Target, DUF1491 family protein from Rhodospirillales: MDSVSWDEERIASHVWIMAGIRSSNQRGIPAMLRHRGEAMSGLLLLKIALLDGTARAYTQQRDLDGRLGWMGVPRDEALPEPEIEAYLERTLARDPDLWLVEVEDPQGRNPFAETALG
Starting binder, a nanobody of 124 residues: QVQLQESGGGLVQAGGSLRLSCTVSGRTNVIAPLGWFRQAAGKGREFVAAMIWVIGTTYHTDSVKGRFTISKDSAKNTMYLQMNSLKPEDTAVYYCAHLPVGAERLRASNVNNWGQGTQVTVSS

Modelled complex:
């Protein structure tokens, strides 16, 4: 079965997530791990606190070609922080394999985005 | 736009060495994997080696472990593939490749951007 094929050429989730946290902090965008998910294949749930009482959140989503992207959740906009927190709590309760990283950035930058942040 | 430009290919005798270079330009995320794939005549592109730039973690396919070493020079935005103990079966076009942040597998189907390729020919 194709789902049991084990290629050793995997990039574990903990590797790139922890690298992203370190890189963000080195660039002056505070980032912290709030929840440790499944080490090998857990997906990332990202909160960006805008420091004005609102936040944005993102989850990874694959397109039809299998490429990862970022989708704004629960909606693609800044929302009151308590609403974002309630969403994150429900989401993690349903899927504890997800990783949760919180970023603090008034500009709302996503340090995990494909395009370089500087 | 990420642009990738390979150099350093050529003809070499079996047992010899070559160093490939890949200069990266444009805006990239330093946590995205960069790597090398190769395509032998009549075959698809297969993974050779990759690294996560910011932390230096490297990956190599089994057939090149111990012979090929991936490295970088951050000042020059250049990734290298040092190929030692070359064998005729290493003959291929070698491509520099950029993969997305969070790519789970080092497969050609996951590659976002390719370089133009550089030919490596290993004679017996």
């Amino acid at each position: 079965m194709d789902s049991v094929s084990w290629d050793e050429e995997r990039i574990a989730s903990h590797v790139w997530i922890m690298a992203g946290i370190r890189s963000s902090n080195q660039r002056g965008i505070p980032a912290m791990l709030r929840h440790r998910g499944e080490a090998m294949s857990g997906l990332l749930l990202l909160k960006i606190a805008l420091l004005d009482g609102t936040a944005r959140a993102y989850t990874q989503q694959r397109d039809l070609d299998g490429r990862l992207g970022w989708m704004g959740v629960p909606r693609d906009e800044a929302l009151p922080e308590p609403e974002i927190e309630a969403y994150l709590e429900r989401t993690l309760a349903r899927d504890p394999d997800l990783w949760l990283v919180e970023v603090e950035d008034p500009q709302g930058r996503n340090p995990f985005a494909e395009t370089a942040l500087g | 736009q990420v642009q990738l430009q390979e150099s350093g290919g050529g003809l070499v005798q079996a047992g010899g060495s070559l160093r490939l270079s890949c200069t990266v330009s444009g805006r990239t995320n330093v946590i995205a994997p960069l790597g090398w794939f190769r395509q032998a005549a009549g075959k698809g592109r297969e993974f050779v080696a990759a690294m996560i730039w910011v932390i230096g973690t490297t990956y190599h396919t089994d057939s090149v472990k111990g012979r090929f070493t991936i490295s970088k020079d951050s000042a020059k935005n250049t990734m290298y593939l040092q190929m030692n103990s070359l064998k005729p079966e290493d003959t291929a076009v070698y491509y520099c490749a950029h993969l997305p942040v969070g790519a789970e597998r080092l497969r050609a189907s996951n590659v976002n951007n390719w370089g133009q390729g550089t030919q490596v020919t290993v004679s017996s």
Every verdict on binding below comes from a computed interface score, and the structures are computed too; nothing here has been measured.

Q: Trial 1 starts from the original design, the first reference, and makes T57→I/Y59→I. Both residues sit in CDR2, one of the nanobody's three binding loops. What happens?

A: The pair is predicted to bind far more weakly, so the reference stays. In the reference, the binder's Y59 packs against the target's I11, while T57 only grazes V15. With both isoleucines, the model no longer places the binder reliably. Losing the aromatic ring beside I11 may matter, but the trial can't separate the two mutations.

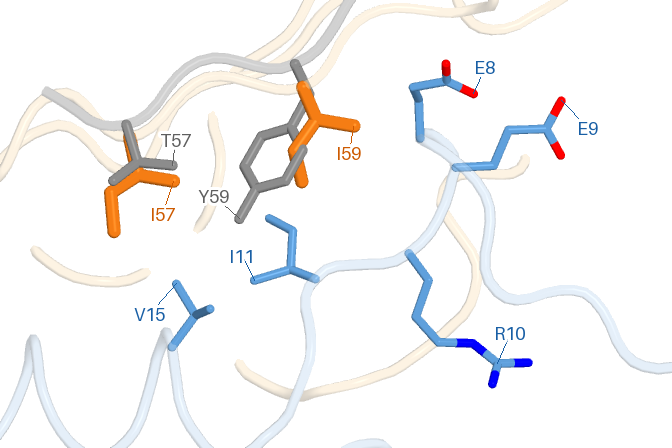
Close-up of T57→I/Y59→I with target residues E8, E9, R10, I11 and V15; the old side chains are gray, the new ones orange and the target blue. Throughout, dashed lines are the polar contacts of just the one model drawn; the text follows the consensus of the predictions, so the two can differ.

Q: Trial 2 makes T28→L in CDR1 and R107→Y in CDR3. How does it compare with the reference?

A: It scores below the reference, which is kept. T28 had lightly touched the target's E114 and T115, and L28 has no steady contact. R107 had none, and Y107 just brushes E9. Elsewhere, the binder's V54 gains packing on A19, N29 loses a side-chain hydrogen bond to the backbone of P111, and V101 loses its packing on F112. These contacts don't settle which change does the harm.

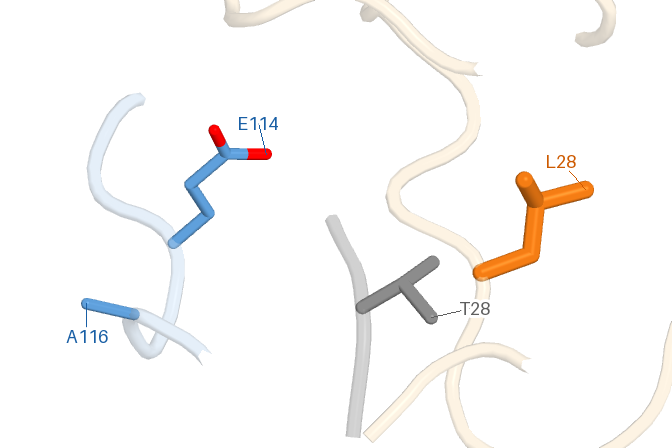
Close-up of T28→L with target residues E114 and A116.

Q: Trial 3 changes two CDR3 residues, P100→A/N110→Y. Is this better or worse?

A: It is predicted to bind better, and both mutations are carried into a new reference. N110 had no steady contact; Y110 packs on the target's G66, probably because its larger side chain offers more surface. A100 touches R67 and E114 only lightly. V54 now packs on A19 and S23, and I55 adds V15. The N29 and V101 contacts lost in trial 2 are lost here too, so they can't by themselves explain that trial's result.

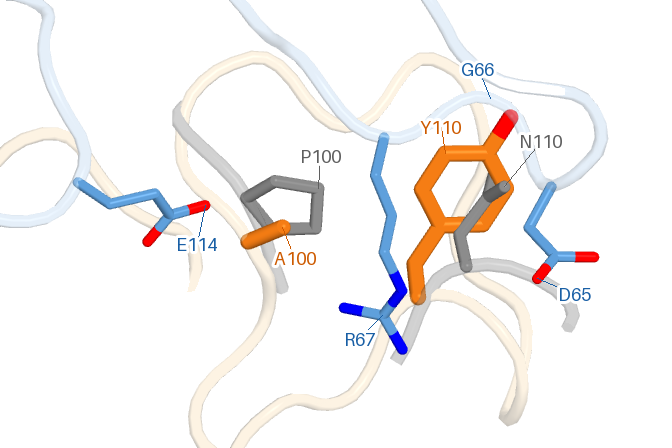
Close-up of P100→A/N110→Y with target residues D65, G66, R67 and E114.

Q: Trial 4 tests V111→H/N112→D, near the end of CDR3. What does the prediction say?

A: The pair is predicted to be severely damaging, and the reference stands. V111 merely grazes the target's R67, but N112 hydrogen-bonds to both R67 and E114. With the two mutations, the binder has no dependable placement. One possible reason is that D112 brings a negative charge near E114, which is also negative.

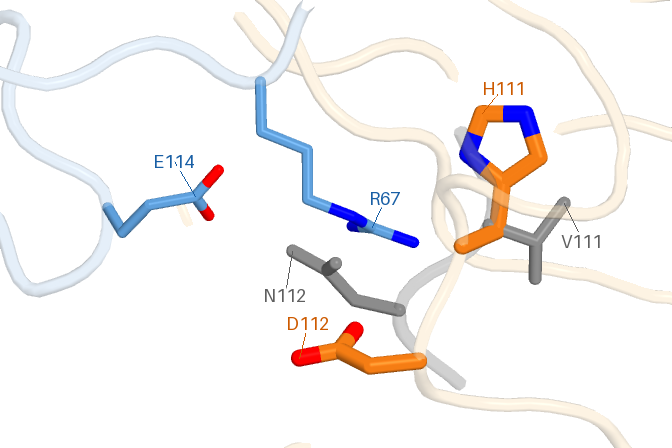
Close-up of V111→H/N112→D, with the variant laid onto the earlier design's pose, and target residues R67 and E114.

Q: Trial 5 combines N29→D in CDR1 with N112→W in CDR3. Does the reference change?

A: No; this pair scores far below it. N29 uses its side chain to hydrogen-bond to the backbone of the target's A113, and N112 bonds to R67 and E114. Neither contact can be confirmed in the variant, whose predicted placement is unreliable. Tryptophan is much bulkier than asparagine and may not fit at 112, though N29→D could also be at fault.

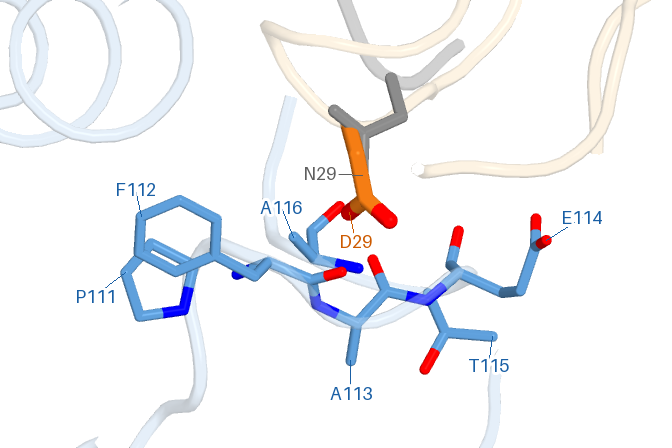
Close-up of N29→D, with the variant laid onto the earlier design's pose, and target residues P111, F112, A113, E114, T115 and A116.

Q: In trial 6, CDR3 receives V101→L/N112→R. What follows?

A: Much weaker binding is predicted, and the reference is unchanged. V101 packs on the target's E114 and also hydrogen-bonds to it through its own backbone, beside N112's bonds to R67 and E114. The variant gives no trustworthy arrangement of these residues. R112 would add positive charge near the positive R67, a plausible source of repulsion, but the effect of V101→L is not isolated.

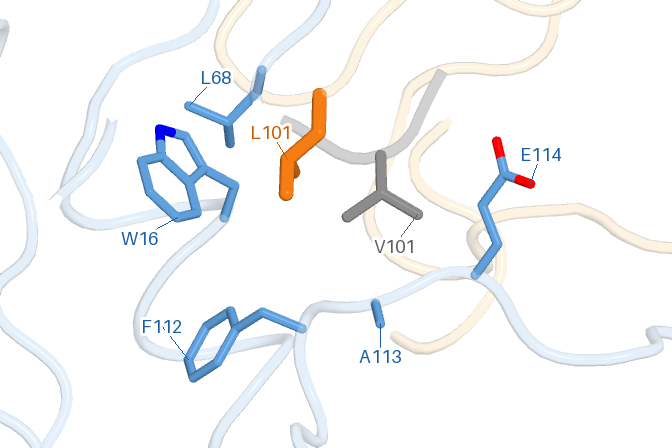
Close-up of V101→L with target residues W16, L68, F112, A113 and E114.

Q: Trial 7 pairs L106→I with N112→D, both in CDR3. How does it fare?

A: It is predicted to bind worse, though the loss is less severe than in trial 4, and the reference stays. I106 keeps everything L106 did: a backbone-to-backbone hydrogen bond with the target's E9, and packing on E9 and I11. D112, however, loses the hydrogen bonds to R67 and E114 and sits close to E114 with the same charge. That makes N112→D the likelier culprit, not a proven one.

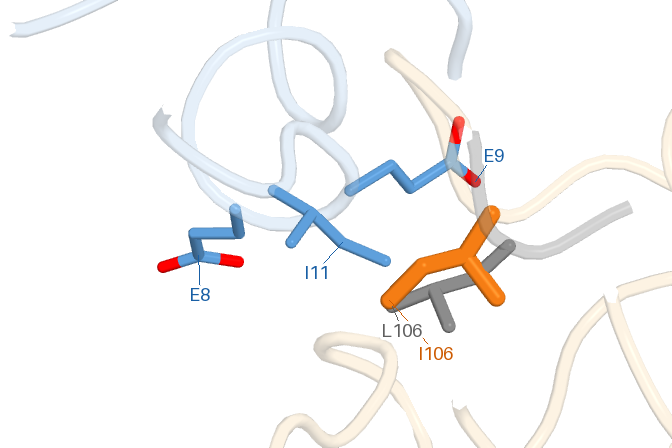
Close-up of L106→I with target residues E8, E9 and I11.

Q: Trial 8 makes I31→L in CDR1 and Y59→R in CDR2. What is the outcome?

A: The variant is predicted to bind far more weakly, leaving the reference in place. I31 packs on the target's A19, G20 and F112, and Y59 packs on I11. Neither replacement can be given a reliable position. Arginine's charge is probably a poor match for hydrophobic I11, but I31→L may contribute as well.

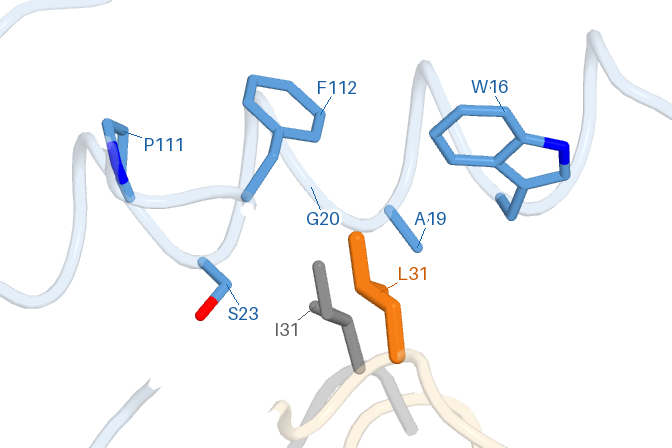
Close-up of I31→L with target residues W16, A19, G20, S23, P111 and F112.

Q: Trial 9 replaces P33 in CDR1 and A103 in CDR3, as P33→V/A103→K. Are the changes tolerated?

A: They are not; the pair is predicted to be highly damaging, and the reference holds. Both original residues meet the target's I11, P33 by packing and A103 by a light touch. The predicted placement breaks down in the variant. Lysine is long and charged, so it may suit the space beside I11 badly, although P33→V is not cleared.

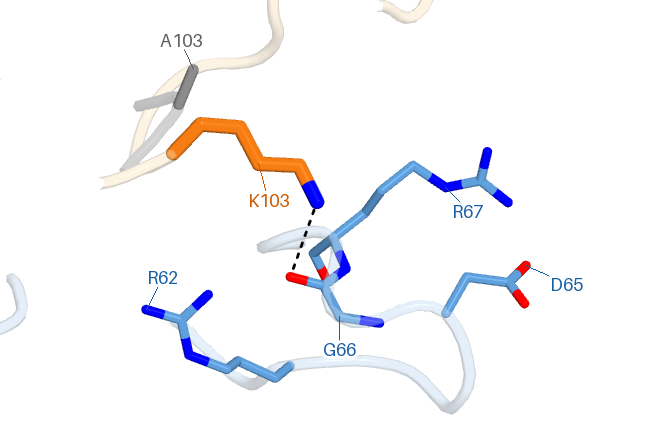
Close-up of A103→K with target residues R62, D65, G66 and R67.

Q: Trial 10 returns to Y59→R, now joined by A103→S. Does the new partner alter the result?

A: It does not: the score is again far below the reference, which remains. Y59's packing on the target's I11 and A103's light touch there give way to an unreliable placement. Y59→R has now failed with two different partners, so it is a reasonable suspect, with its charge beside I11 the likely problem. Still, it has not been tried alone.

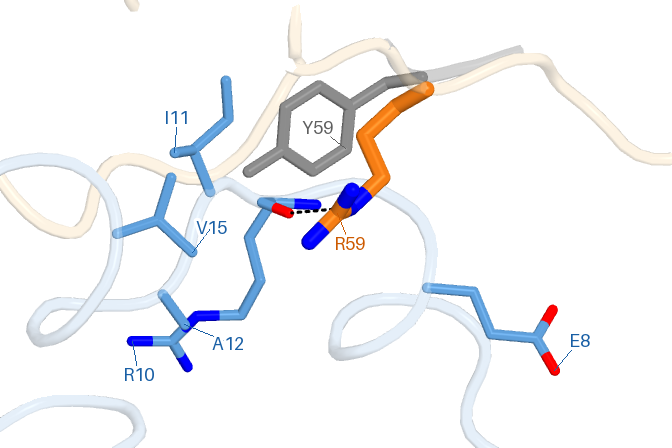
Close-up of Y59→R with target residues E8, R10, I11, A12 and V15.

Q: Trial 11 makes two CDR2 mutations, I55→V/T57→V. Which way does the prediction go?

A: Upward: the pair is predicted to be advantageous, and both valines join the reference. V55 still packs on the target's A19 and R22 but gives up V15, while V57 packs on V15 as T57 did. The larger difference is at the binder's T28. Its side chain now hydrogen-bonds to the backbone of E114, and its backbone pairs with those of A116 and L117. These added bonds may account for the gain, though the contacts don't show why they form.

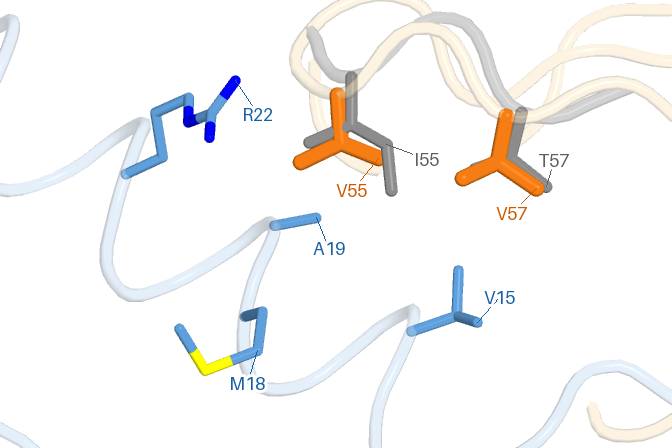
Close-up of I55→V/T57→V with target residues V15, M18, A19 and R22.

Q: Trial 12 makes three mutations: T28→I in CDR1, T58→E in CDR2 and V101→P in CDR3. What becomes of the interface?

A: The triple is predicted to bind far worse, so none of it is kept. I28 retains backbone pairing with the target's A116 and packing on L117, but its nonpolar side chain cannot replace T28's hydrogen bond to the backbone of E114. P101 loses V101's backbone bond to E114 and its packing there. Y59 no longer packs on I11, and S109 loses a backbone bond to R67. Residue 58 has no steady contact either way. New packing, such as I31 on W16, does not compensate, and the three effects can't be separated.

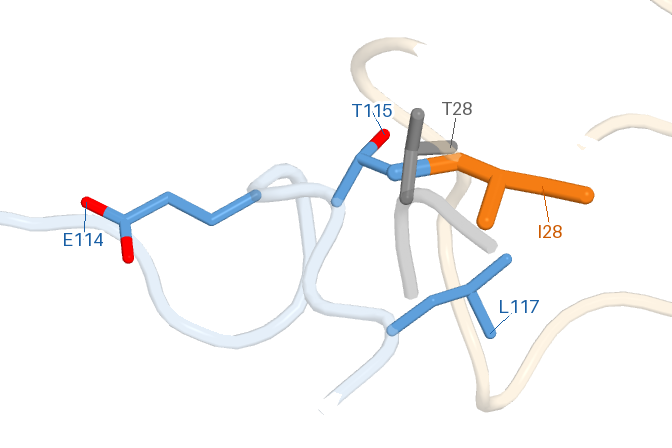
Close-up of T28→I with target residues E114, T115 and L117.

Q: Trial 13 combines V54→Q in CDR2 with G102→E/Y110→W in CDR3. How does it score?

A: Far below the reference, which is retained. V54 packs on the target's A19, R22 and S23; G102 hydrogen-bonds to R62 through its backbone; and Y110 packs on G66 while its side chain bonds to that residue's backbone. The model offers no secure placement once all three change. Glutamate adds bulk and charge where glycine has no side chain, which may disturb the fit, but any of the three could be responsible.

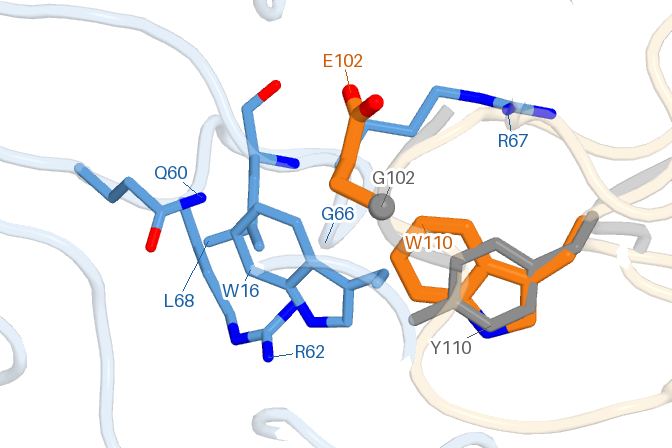
Close-up of G102→E/Y110→W with target residues W16, Q60, R62, G66, R67 and L68.

Q: Trial 14 makes V30→I in CDR1 and E104→N in CDR3. What does this do?

A: It is predicted to weaken binding greatly, and the reference stays. N104 keeps E104's backbone pairing with the target's I11 and its packing on R62, but being uncharged it cannot keep the salt bridge to R62. That loss probably contributes. Residue 30 moves from packing on G118 to packing on S23, and T28 loses its hydrogen bonds to E114, A116 and L117, so the salt bridge is not the only difference.

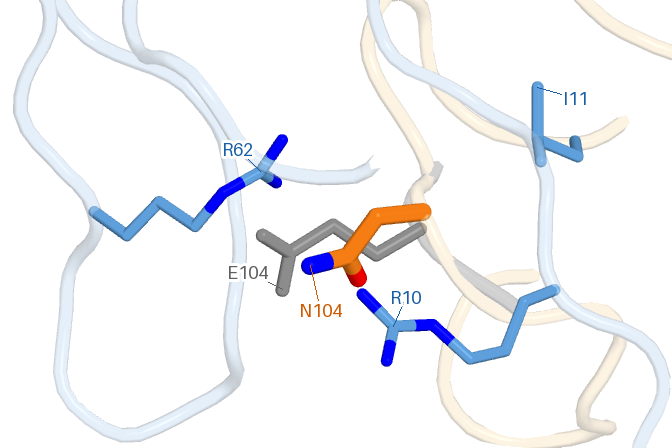
Close-up of E104→N with target residues R10, I11 and R62.

Q: Trial 15 tests L99→Y/L106→I in CDR3. Is there a difference?

A: Hardly any; the pair is predicted to be tolerated, scoring about level with the reference, and is not carried forward. I106 again reproduces L106's contacts with the target's E9 and I11, as expected from a hydrophobic side chain of the same size. Y99 loses a faint touch on E114. E104 gains a salt bridge with R10, while P33 stops packing on I11.

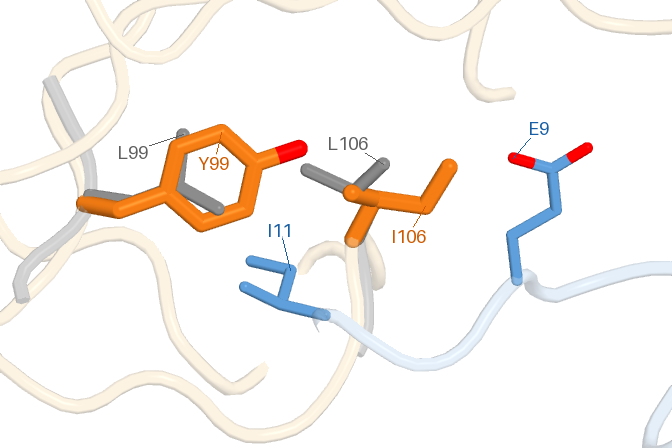
Close-up of L99→Y/L106→I with target residues E9 and I11.

Q: Trial 16 puts leucine at two CDR2 positions, I52→L/V55→L. Does the binder keep its place?

A: No; its pose shifts, and it is predicted to bind much more weakly, so the reference remains. L52 packs on the target's I11, where I52 had only grazed I11, V15 and A19. L55 keeps A19 but loses R22. T28 exchanges its bonds to E114, A116 and L117 for a backbone pairing with T115. All these side chains are hydrophobic, so polarity doesn't explain the drop, and the contacts don't show what drives the shift.

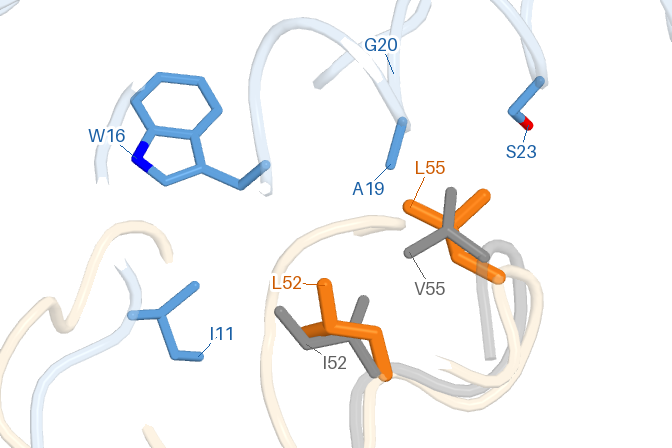
Close-up of I52→L/V55→L, with the old binder laid onto the new pose, and target residues I11, W16, A19, G20 and S23.

Q: Trial 17 makes V30→D in CDR1, G56→D in CDR2 and R107→H in CDR3. What is the verdict?

A: The triple is predicted to bind more tightly, and all three mutations enter the reference. D30 exchanges V30's packing on the target's G118 for a hydrogen bond to S23 and packing on L117. That polar contact may help. H107 gives up R107's salt bridge with E8, a loss that evidently does not prevent the overall gain. Residue 56 has no steady contact before or after, so its part is unclear.

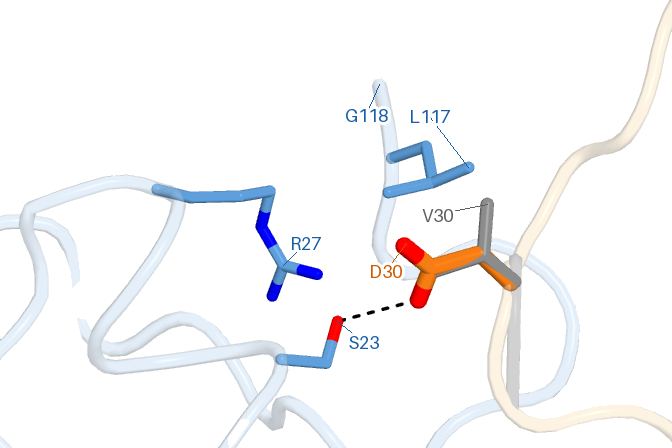
Close-up of V30→D with target residues S23, R27, L117 and G118.

Q: Which design is the overall best, and what does it carry?

A: It is the reference left by trial 17, with V30→D, I55→V, G56→D, T57→V, P100→A, R107→H and N110→Y. It is predicted to bind far more tightly than the starting design.
Final binder: QVQLQESGGGLVQAGGSLRLSCTVSGRTNDIAPLGWFRQAAGKGREFVAAMIWVVDVTYHTDSVKGRFTISKDSAKNTMYLQMNSLKPEDTAVYYCAHLAVGAERLHASYVNNWGQGTQVTVSS

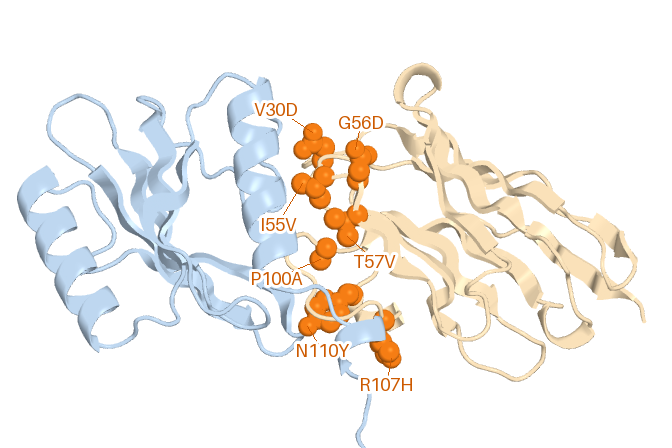
The whole final complex, with the target pale blue, the binder pale orange and the side chains that differ from the start as orange spheres.

Q: What does this target seem to want from a binder?

A: The predictions favor a hydrophobic patch facing the target's I11, V15 and A19. Y59 should stay aromatic, since isoleucine and arginine both appear only in failing combinations. L106 can apparently become isoleucine. Valines at 54, 55 and 57 suit the CDR2 contact, whereas leucine at 55 fails alongside I52→L. Near R67 and E114, the small, neutral, polar N112 is favored: aspartate, arginine and tryptophan all lose there, though always with a partner. E104 should keep its negative charge for R62, and Y110 its ring against G66, though tryptophan there fails within a triple. At the target's end, around E114 to L117, T28 is best left able to hydrogen-bond, and D30 is a promising partner for S23. What to avoid, as far as these combined trials can show, is charge beside I11, extra negative charge beside E114, and replacing V101, whose leucine and proline variants both lose.